Mutating a minibinder against RNA 2',3'-cyclic phosphodiesterase

The target was RNA 2',3'-cyclic phosphodiesterase from Methylocaldum.

Target sequence: MSAEIKTLRLFFALWPDEEMRASLARLVDALKQTATGKWVKPENLHITLVFLGAVNEDRIASVNEVAEGIVAQPFELRLDRIEFWKKSGIICLSPTCTPVTLQNLANALTAELKRTGFVTENRPYRAHLTVARKGSPGVLSSRCLDDPICWSVRSFSLVESRTSRMGSLYQVRKIWNLPSR

Starting binder sequence: MSFEERERLLELRLFYLFMEGVEAGKLSEEEIDEFEDFFDELMDTYGGMFNEADSLDEFLALYQSQ

Here is the predicted structure of the unmutated complex.
């Protein structure tokens, strides 16, 4: 039998810690009162930085090397809007003003991954946190949140996506801390 | 165009057709359940672009723009 190269479905993300996840889960619970949809499980809530898709296992070291070379400082992210993307059925949180550091982090990852031979986005980065798919708006409309979610971002992660009978499974494979200075 | 880029374009075509089928109510719950988790991250990444596009051709043009 010939050797087969295993692929992993990978992406880079901001992954909430336990306190942040609890805050997001509370917001999601409130949204369930006014909208319907397939709600993202609290353990799966995240903000994607860069989607890679299928990556050969033997190239994961190159992915890690890209991340090791990224220079970014910690930043504050204010998720102060809720958006409903009617055609796609996505309900998501977003910042009115994307932090420059977040924009630069996503752009630097994208540019260096592309330089290294990975297929990445050409479109400008649009920060958002999906809370539901197959959404029906009910009385929900895009609006400013009364109580914005404030997220002190101190790291970014490489995440593997898998599908199971229980739905999407995400596994944080590696975490890079953003230095304070 | 590299093989990887062609593979991504194929993946995006399949994603668009799935999303179009869901939007139009042309897929059963069983059909949706079979494929939706495979497309979850594509929905997160390209759902905004799908929301903007009026056709498959426009969707792919948005993807391929500078």
């Amino acid at each position: 039998m010939s050797a087969e190269i295993k692929t992993l479905r990978l992406f880079f993300a901001l992954w909430p810690d336990e306190e942040m996840r609890a805050s997001l889960a509370r917001l999601v619970d409130a949204l369930k009162q006014t909208a319907t949809g397939k709600w993202v499980k609290p353990e799966n809530l995240h903000i994607t930085l860069v989607f890679l898709g299928a990556v050969n296992e033997d190239r994961i070291a190159s992915v890690n090397e890209v991340a090791e070379g990224i220079v970014a400082q910690p930043f504050e992210l204010r998720l102060d809007r809720i958006e409903f993307w009617k055609k796609s059925g996505i309900i998501c949180l977003s910042p009115t003003c994307t932090p420059v550091t977040l924009q630069n982090l996503a752009n630097a990852l994208t540019a260096e991954l592309k330089r290294t031979g990975f297929v990445t986005e050409n479109r400008p980065y649009r920060a958002h946190l999906t809370v539901a798919r197959k959404g029906s708006p009910g009385v929900l409309s895009s609006r400013c949140l009364d109580d914005p979610i404030c997220w002190s971002v101190r790291s970014f992660s490489l995440v593997e996506s898998r599908t199971s009978r229980m739905g999407s499974l995400y596994q944080v494979r590696k975490i890079w801390n953003l230095p304070s200075r | 165009m590299s093989f990887e880029e062609r593979e991504r374009l194929l993946e995006l075509r399949l994603f668009y057709l799935f999303m179009e089928g869901v939007e139009a109510g042309k897929l059963s719950e069983e059909e949706i359940d079979e494929f939706e988790d495979f497309f979850d991250e594509l929905m997160d990444t390209y759902g905004g672009m799908f929301n903007e596009a009026d056709s498959l051709d426009e969707f792919l043009a948005l993807y391929q723009s500078q």

All structures were computer models, and every effect on binding was predicted from them rather than measured.

The first design combined D44Q and Y63G, and predicted affinity decreased sharply. On the binder's second helix, Asp44 had formed a salt bridge with target Arg133 and a hydrogen bond to Thr130. Neutral glutamine lost both, although it gained a hydrogen bond to target His46. The missing charge was a plausible cause, but replacing the peripheral Tyr63 with flexible glycine could also have weakened the binder's third helix.

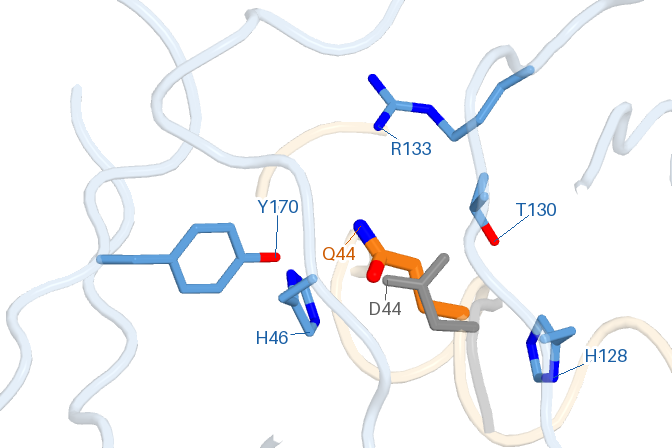
D44Q near target His46, Thr130 and Arg133, with the old side chain gray, the new one orange and target residues blue. The close-ups each come from a single predicted structure, whose polar contacts are dashed; only those that persist from model to model count as bonds in the text.

E41Q with F50Y, again made from the starting sequence, left predicted affinity about the same and was not kept. Both sat on the second helix. Gln41 still lay against target Phe11 and Phe51, and exchanged packing on Tyr170 for hydrogen bonds to it and His46. Binder Tyr50 reproduced phenylalanine's contacts with target Lys87 and Ser88.

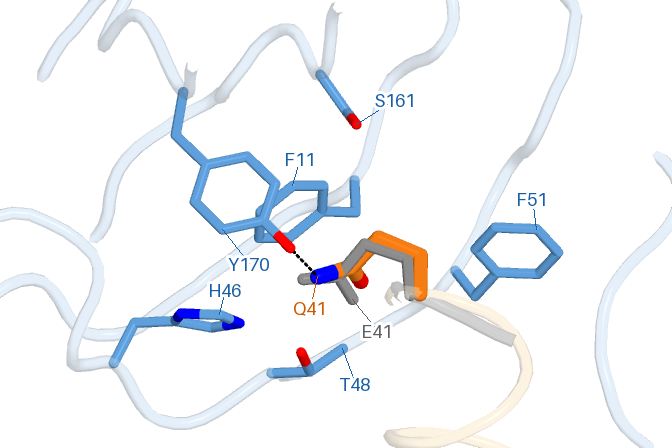
E41Q among target Phe11, His46, Phe51 and Tyr170.

With M19R and M43L, predicted affinity was lower. On the first helix, Arg19 hydrogen-bonded to the backbone of target Ser88, a residue that methionine had rested against. Binder Leu43 retained contact with target Ile90 and Arg133. A branched leucine may have fitted less well, or arginine may have been unwelcome near target Lys87.

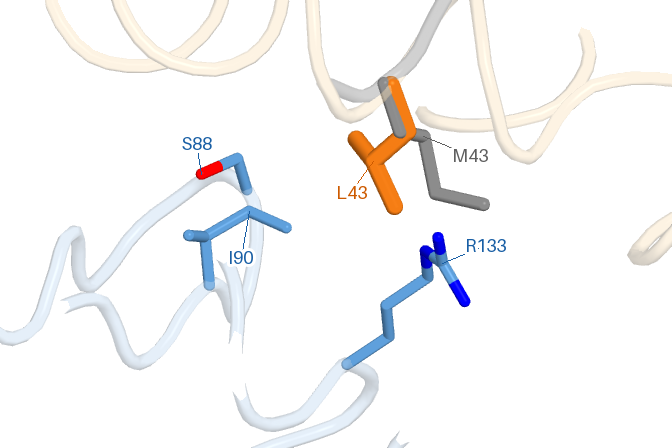
M43L beside target Ser88, Ile90 and Arg133.

E5Y and F38W were expected to reduce affinity. Both positions had only grazed the target. Now Tyr5, on the first helix, met target Val119, while Trp38, on the second, touched target Thr163 and made a backbone hydrogen bond to Arg9. Binder Glu41 lost its packing on target Tyr170, so the added bulk may have disturbed the neighboring fit.

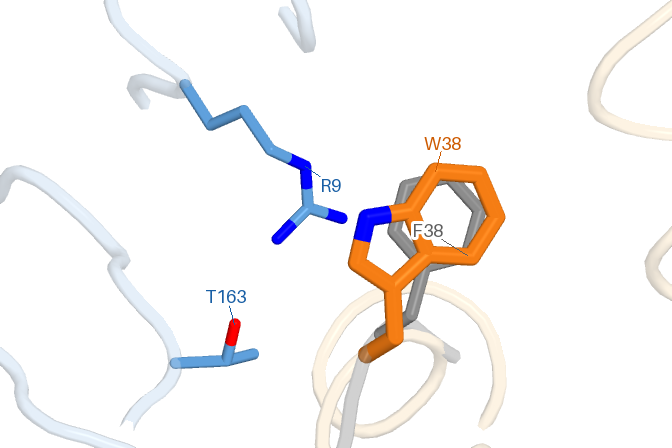
F38W with target Arg9 and Thr163.

Pairing D37N with F50Y made little difference to predicted affinity, and the parent sequence stayed. Asn37 gave up aspartate's salt bridge to target Lys38 but reached Thr163 and hydrogen-bonded to the Ser164 backbone. Binder Tyr50 again behaved like phenylalanine, and binder Asp40 lost its salt bridge to target Arg133. Gains and losses apparently balanced.

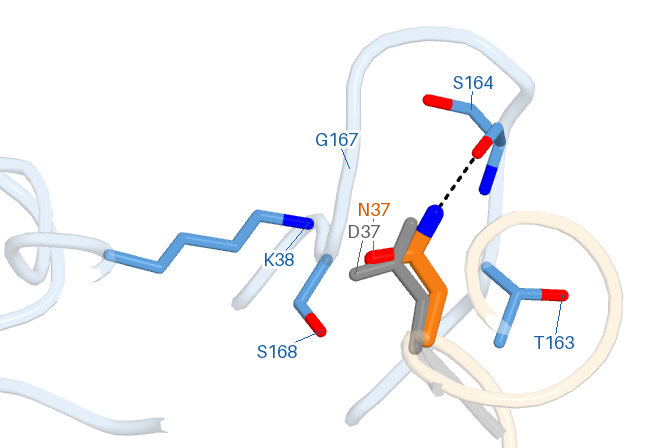
D37N near target Lys38, Thr163, Ser164 and Gly167.

The next design carried E41A and Y63F, and its predicted affinity decreased. Alanine was too short to fill the space Glu41 had occupied among target Phe11, Phe51 and Tyr170. That loss probably outweighed the new contacts of binder Phe63, which leaned on target Val119 and formed a backbone hydrogen bond with Asn122.

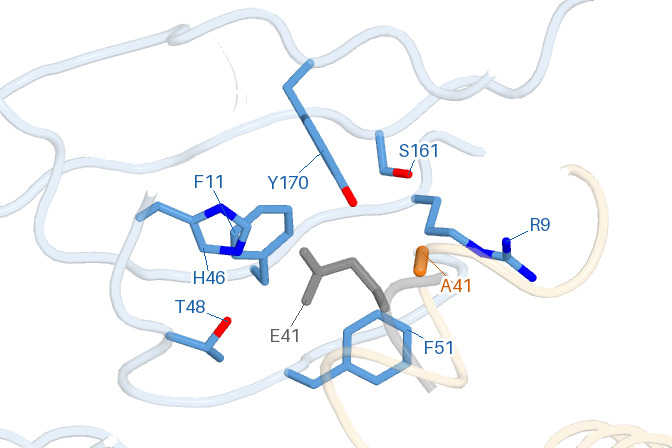
E41A surrounded by target Phe11, Phe51 and Tyr170.

L42I together with F50L lowered predicted affinity. Ile42 still touched target Phe51, and Leu50 still touched target Lys87 and Ser88, but its backbone hydrogen bond to Lys87 was gone. Binder Glu23 and Tyr46 also stopped packing against target Lys87 and Phe51, respectively. Since both mutations preserved hydrophobicity, side-chain shape seemed to matter.

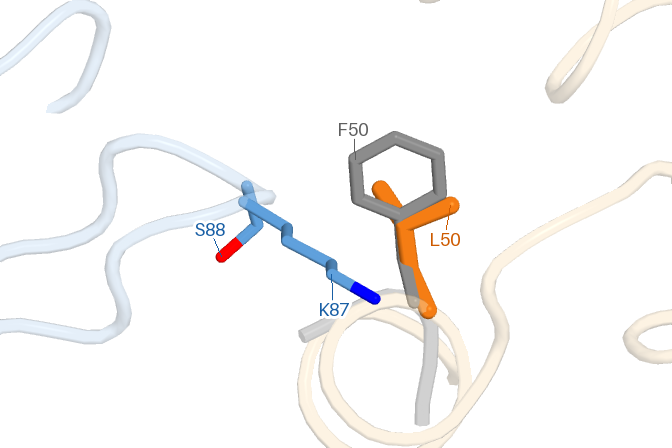
F50L next to target Lys87 and Ser88.

For G47I with F50Y, predicted affinity was lower than for the parent sequence. Ile47 packed against target Trp85, Ser88 and Ile90 but lost glycine's backbone hydrogen bond to Ser88, while the contacts at binder position 50 were unchanged. Salt bridges to target Lys38 and Lys134 were also rearranged or lost, suggesting that making room for isoleucine shifted the second helix.

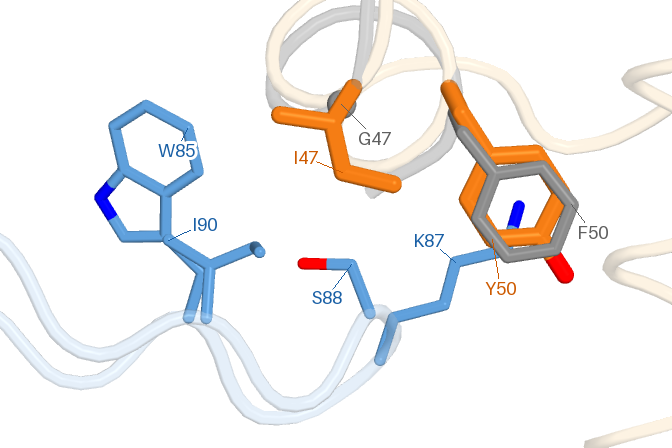
G47I and F50Y with target Trp85, Lys87, Ser88 and Ile90.

D33M and Y46K, both on the second helix, were expected to reduce affinity greatly. The binder could not be placed reliably, so its new contacts were unknown. Asp33 had been marginal, whereas Tyr46 had packed against target Phe51 and hydrogen-bonded to Glu121, which made losing that ring the likelier explanation.

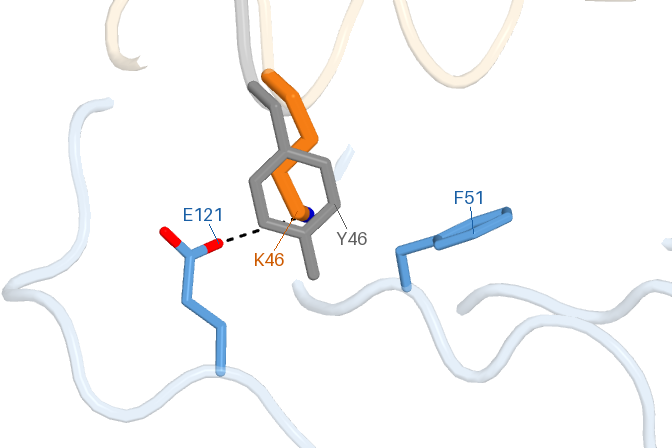
Y46K with target Phe51 and Glu121.

After E36R and G48L, predicted affinity was essentially unchanged, and neither was retained. Arg36 stayed against target Lys38 without glutamate's salt bridges to Lys38 and Lys134. Farther along the second helix, Leu48 reached target Trp85 and Arg126. Either those salt bridges were worth little or the new packing compensated.

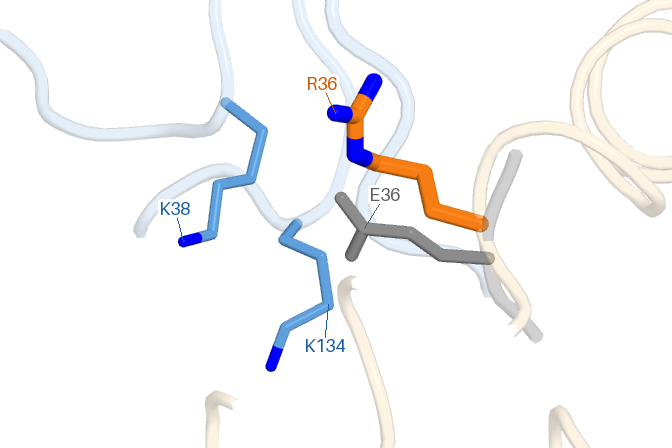
E36R beside target Lys38 and Lys134.

E5M plus E36D decreased predicted affinity. Met5 gained contact with target Val119, but the shorter Asp36 bridged to target Lys38 and no longer to Lys134. Because arginine had lost that bridge too without a net penalty, this was an incomplete explanation. As in the E5Y design, binder Glu41 stopped packing against target Tyr170, which may have contributed.

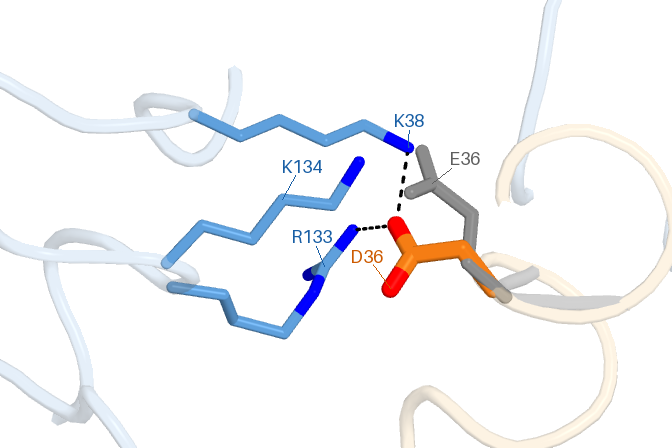
E36D near target Lys38, Arg133 and Lys134.

When E41Q was combined with N51D, predicted affinity increased, and this design became the parent sequence. Gln41 hydrogen-bonded to target His46, Thr48 and Tyr170. Asp51 kept asparagine's packing on target Trp85 and Lys87 and its hydrogen bonds to the backbone of Lys86, Lys87 and Ser88, adding one to the Ser88 side chain. A carboxylate should suit this lysine-bearing loop. The earlier neutral design containing E41Q pointed toward N51D, although neither mutation was tested alone.

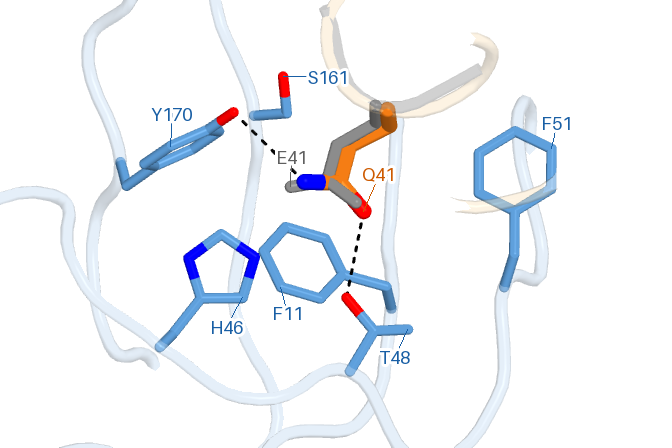
E41Q with target His46, Thr48, Phe51 and Tyr170.

Adding E36L and F50Y was expected to enhance affinity, and both were carried forward into the parent sequence. Leu36 lay against target Lys38 without a salt bridge, plausibly using the lysine's hydrocarbon stretch, and Tyr50 preserved phenylalanine's contacts. Binder Gln41 and Met43 gained packing on target Tyr170 and Ile90, respectively, though Gln41 lost its bond to target Thr48. Binder Asp40 traded target Arg133 for a hydrogen bond to Tyr170. The benefit may have come from this broader resettling.

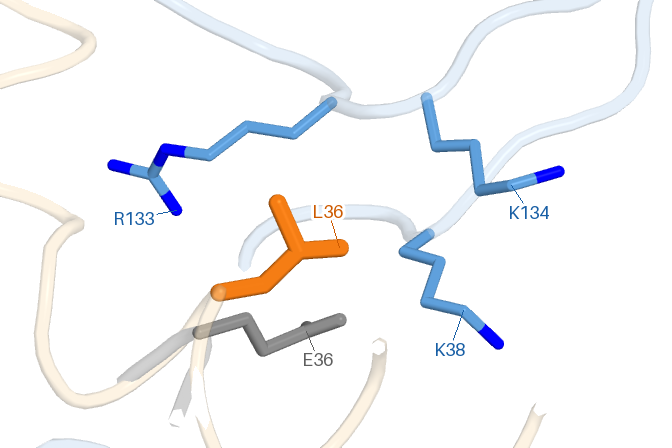
E36L near target Lys38, Arg133 and Lys134.

On this new parent sequence, G48W and M49Y gave lower predicted affinity. Trp48 packed against target Trp85 and Arg126, where glycine had made hardly any contact, and Tyr49 took methionine's place against target Arg123. The contacts, which mostly grew, did not explain the decrease.

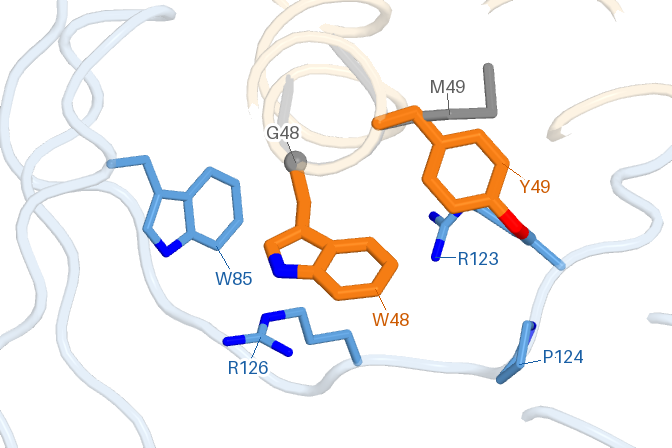
G48W and M49Y with target Trp85, Arg123 and Arg126.

D44N with G48W was expected to reduce affinity. Asn44 kept the hydrogen bonds to target His128 and Thr130 but could not form the Arg133 salt bridge, again suggesting a role for the charge. Binder Trp48 lay against target Trp85, Arg123 and Arg126, and binder Glu52 lost its salt bridge to Arg123, so either mutation could have been responsible.

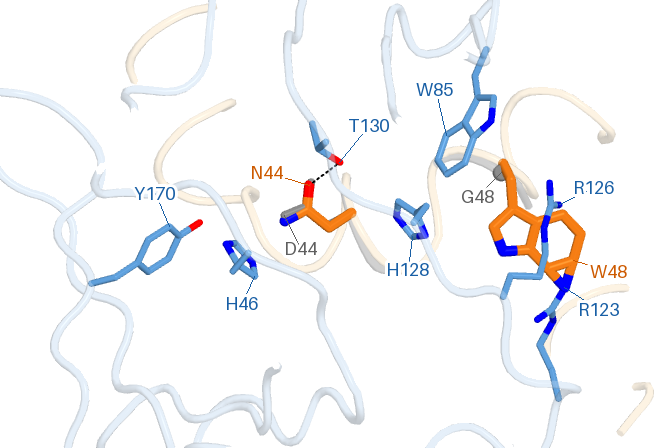
D44N and G48W among target Trp85, Arg123, His128 and Thr130.

A design with M49Y and Y63F had lower predicted affinity than the parent sequence. Tyr49 remained on target Arg123 and added a hydrogen bond to the Pro124 backbone, while binder Phe63 engaged target Val119 and Asn122 more closely than tyrosine had. These gains left the result unexplained, though each mutation had already appeared in another unfavorable pair.

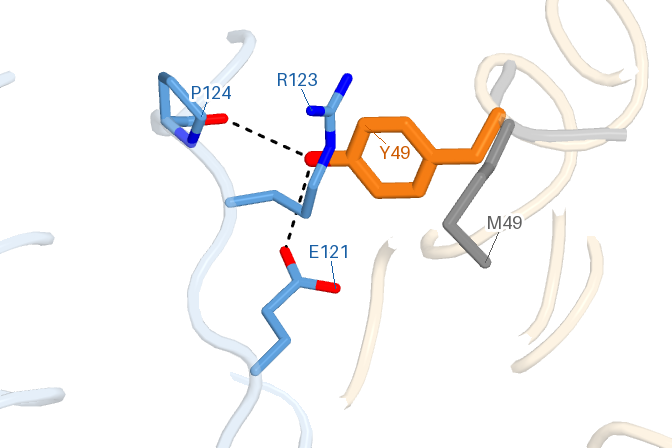
M49Y beside target Glu121, Arg123 and Pro124.

With Y46H and Y50R, predicted affinity decreased steeply, and no dependable binding arrangement emerged. Binder Tyr46 had rested on target Phe51 and Glu121, and binder Tyr50 on target Lys87 and Ser88. A smaller, more polar ring at 46 and a positive charge beside Lys87 could each have undermined that packing.

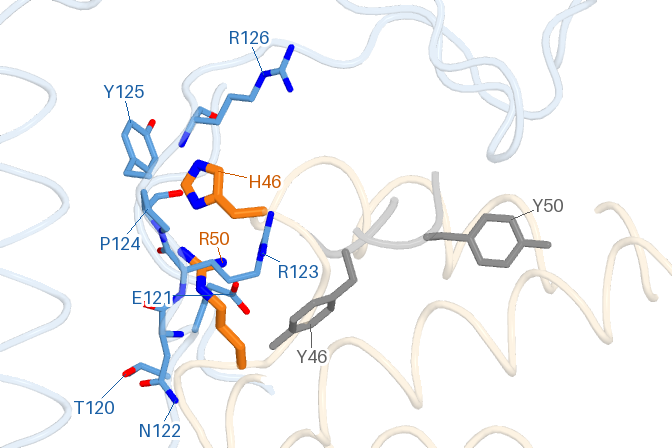
Y46H and Y50R laid onto the parent sequence's pose, with target residues Thr120 through Arg126.

The best design overall carried E36L, E41Q, F50Y and N51D, with a confidently modelled interface and higher predicted affinity than the start.

Final binder sequence: MSFEERERLLELRLFYLFMEGVEAGKLSEEEIDEFLDFFDQLMDTYGGMYDEADSLDEFLALYQSQ

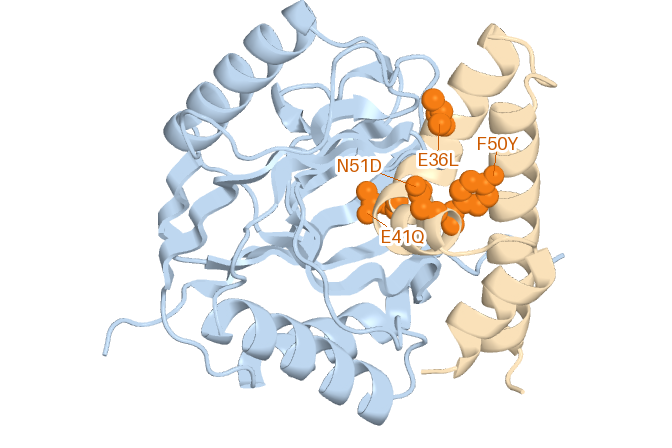
The final complex, with the target pale blue, the binder pale orange and the mutated side chains as orange spheres.

The predictions favored a binder whose second helix presented acidic groups to specific sites on a basic target surface. These were Asp44, facing target Thr130 and Arg133, and Asp51, facing the target loop from Lys86 to Ser88. Binder position 41 suited a long polar side chain, glutamine or glutamate, that could reach target Phe11, Phe51 and Tyr170. Negative charge was not needed everywhere, since leucine served at 36 against target Lys38.

They also favored aromatic packing, with Tyr46 alongside Leu42 on target Phe51, and tyrosine or phenylalanine at 50 against target Lys87 and Ser88. Because mutations came in pairs, these preferences remained inferences. The changes to avoid appeared to be neutralizing Asp44, shortening residue 41 to alanine, replacing the large rings at 46 and 50, and crowding Gly47. Larger aromatic residues at binder positions 5, 38, 48 and 49 often added contacts, yet appeared only in designs with lower predicted affinity.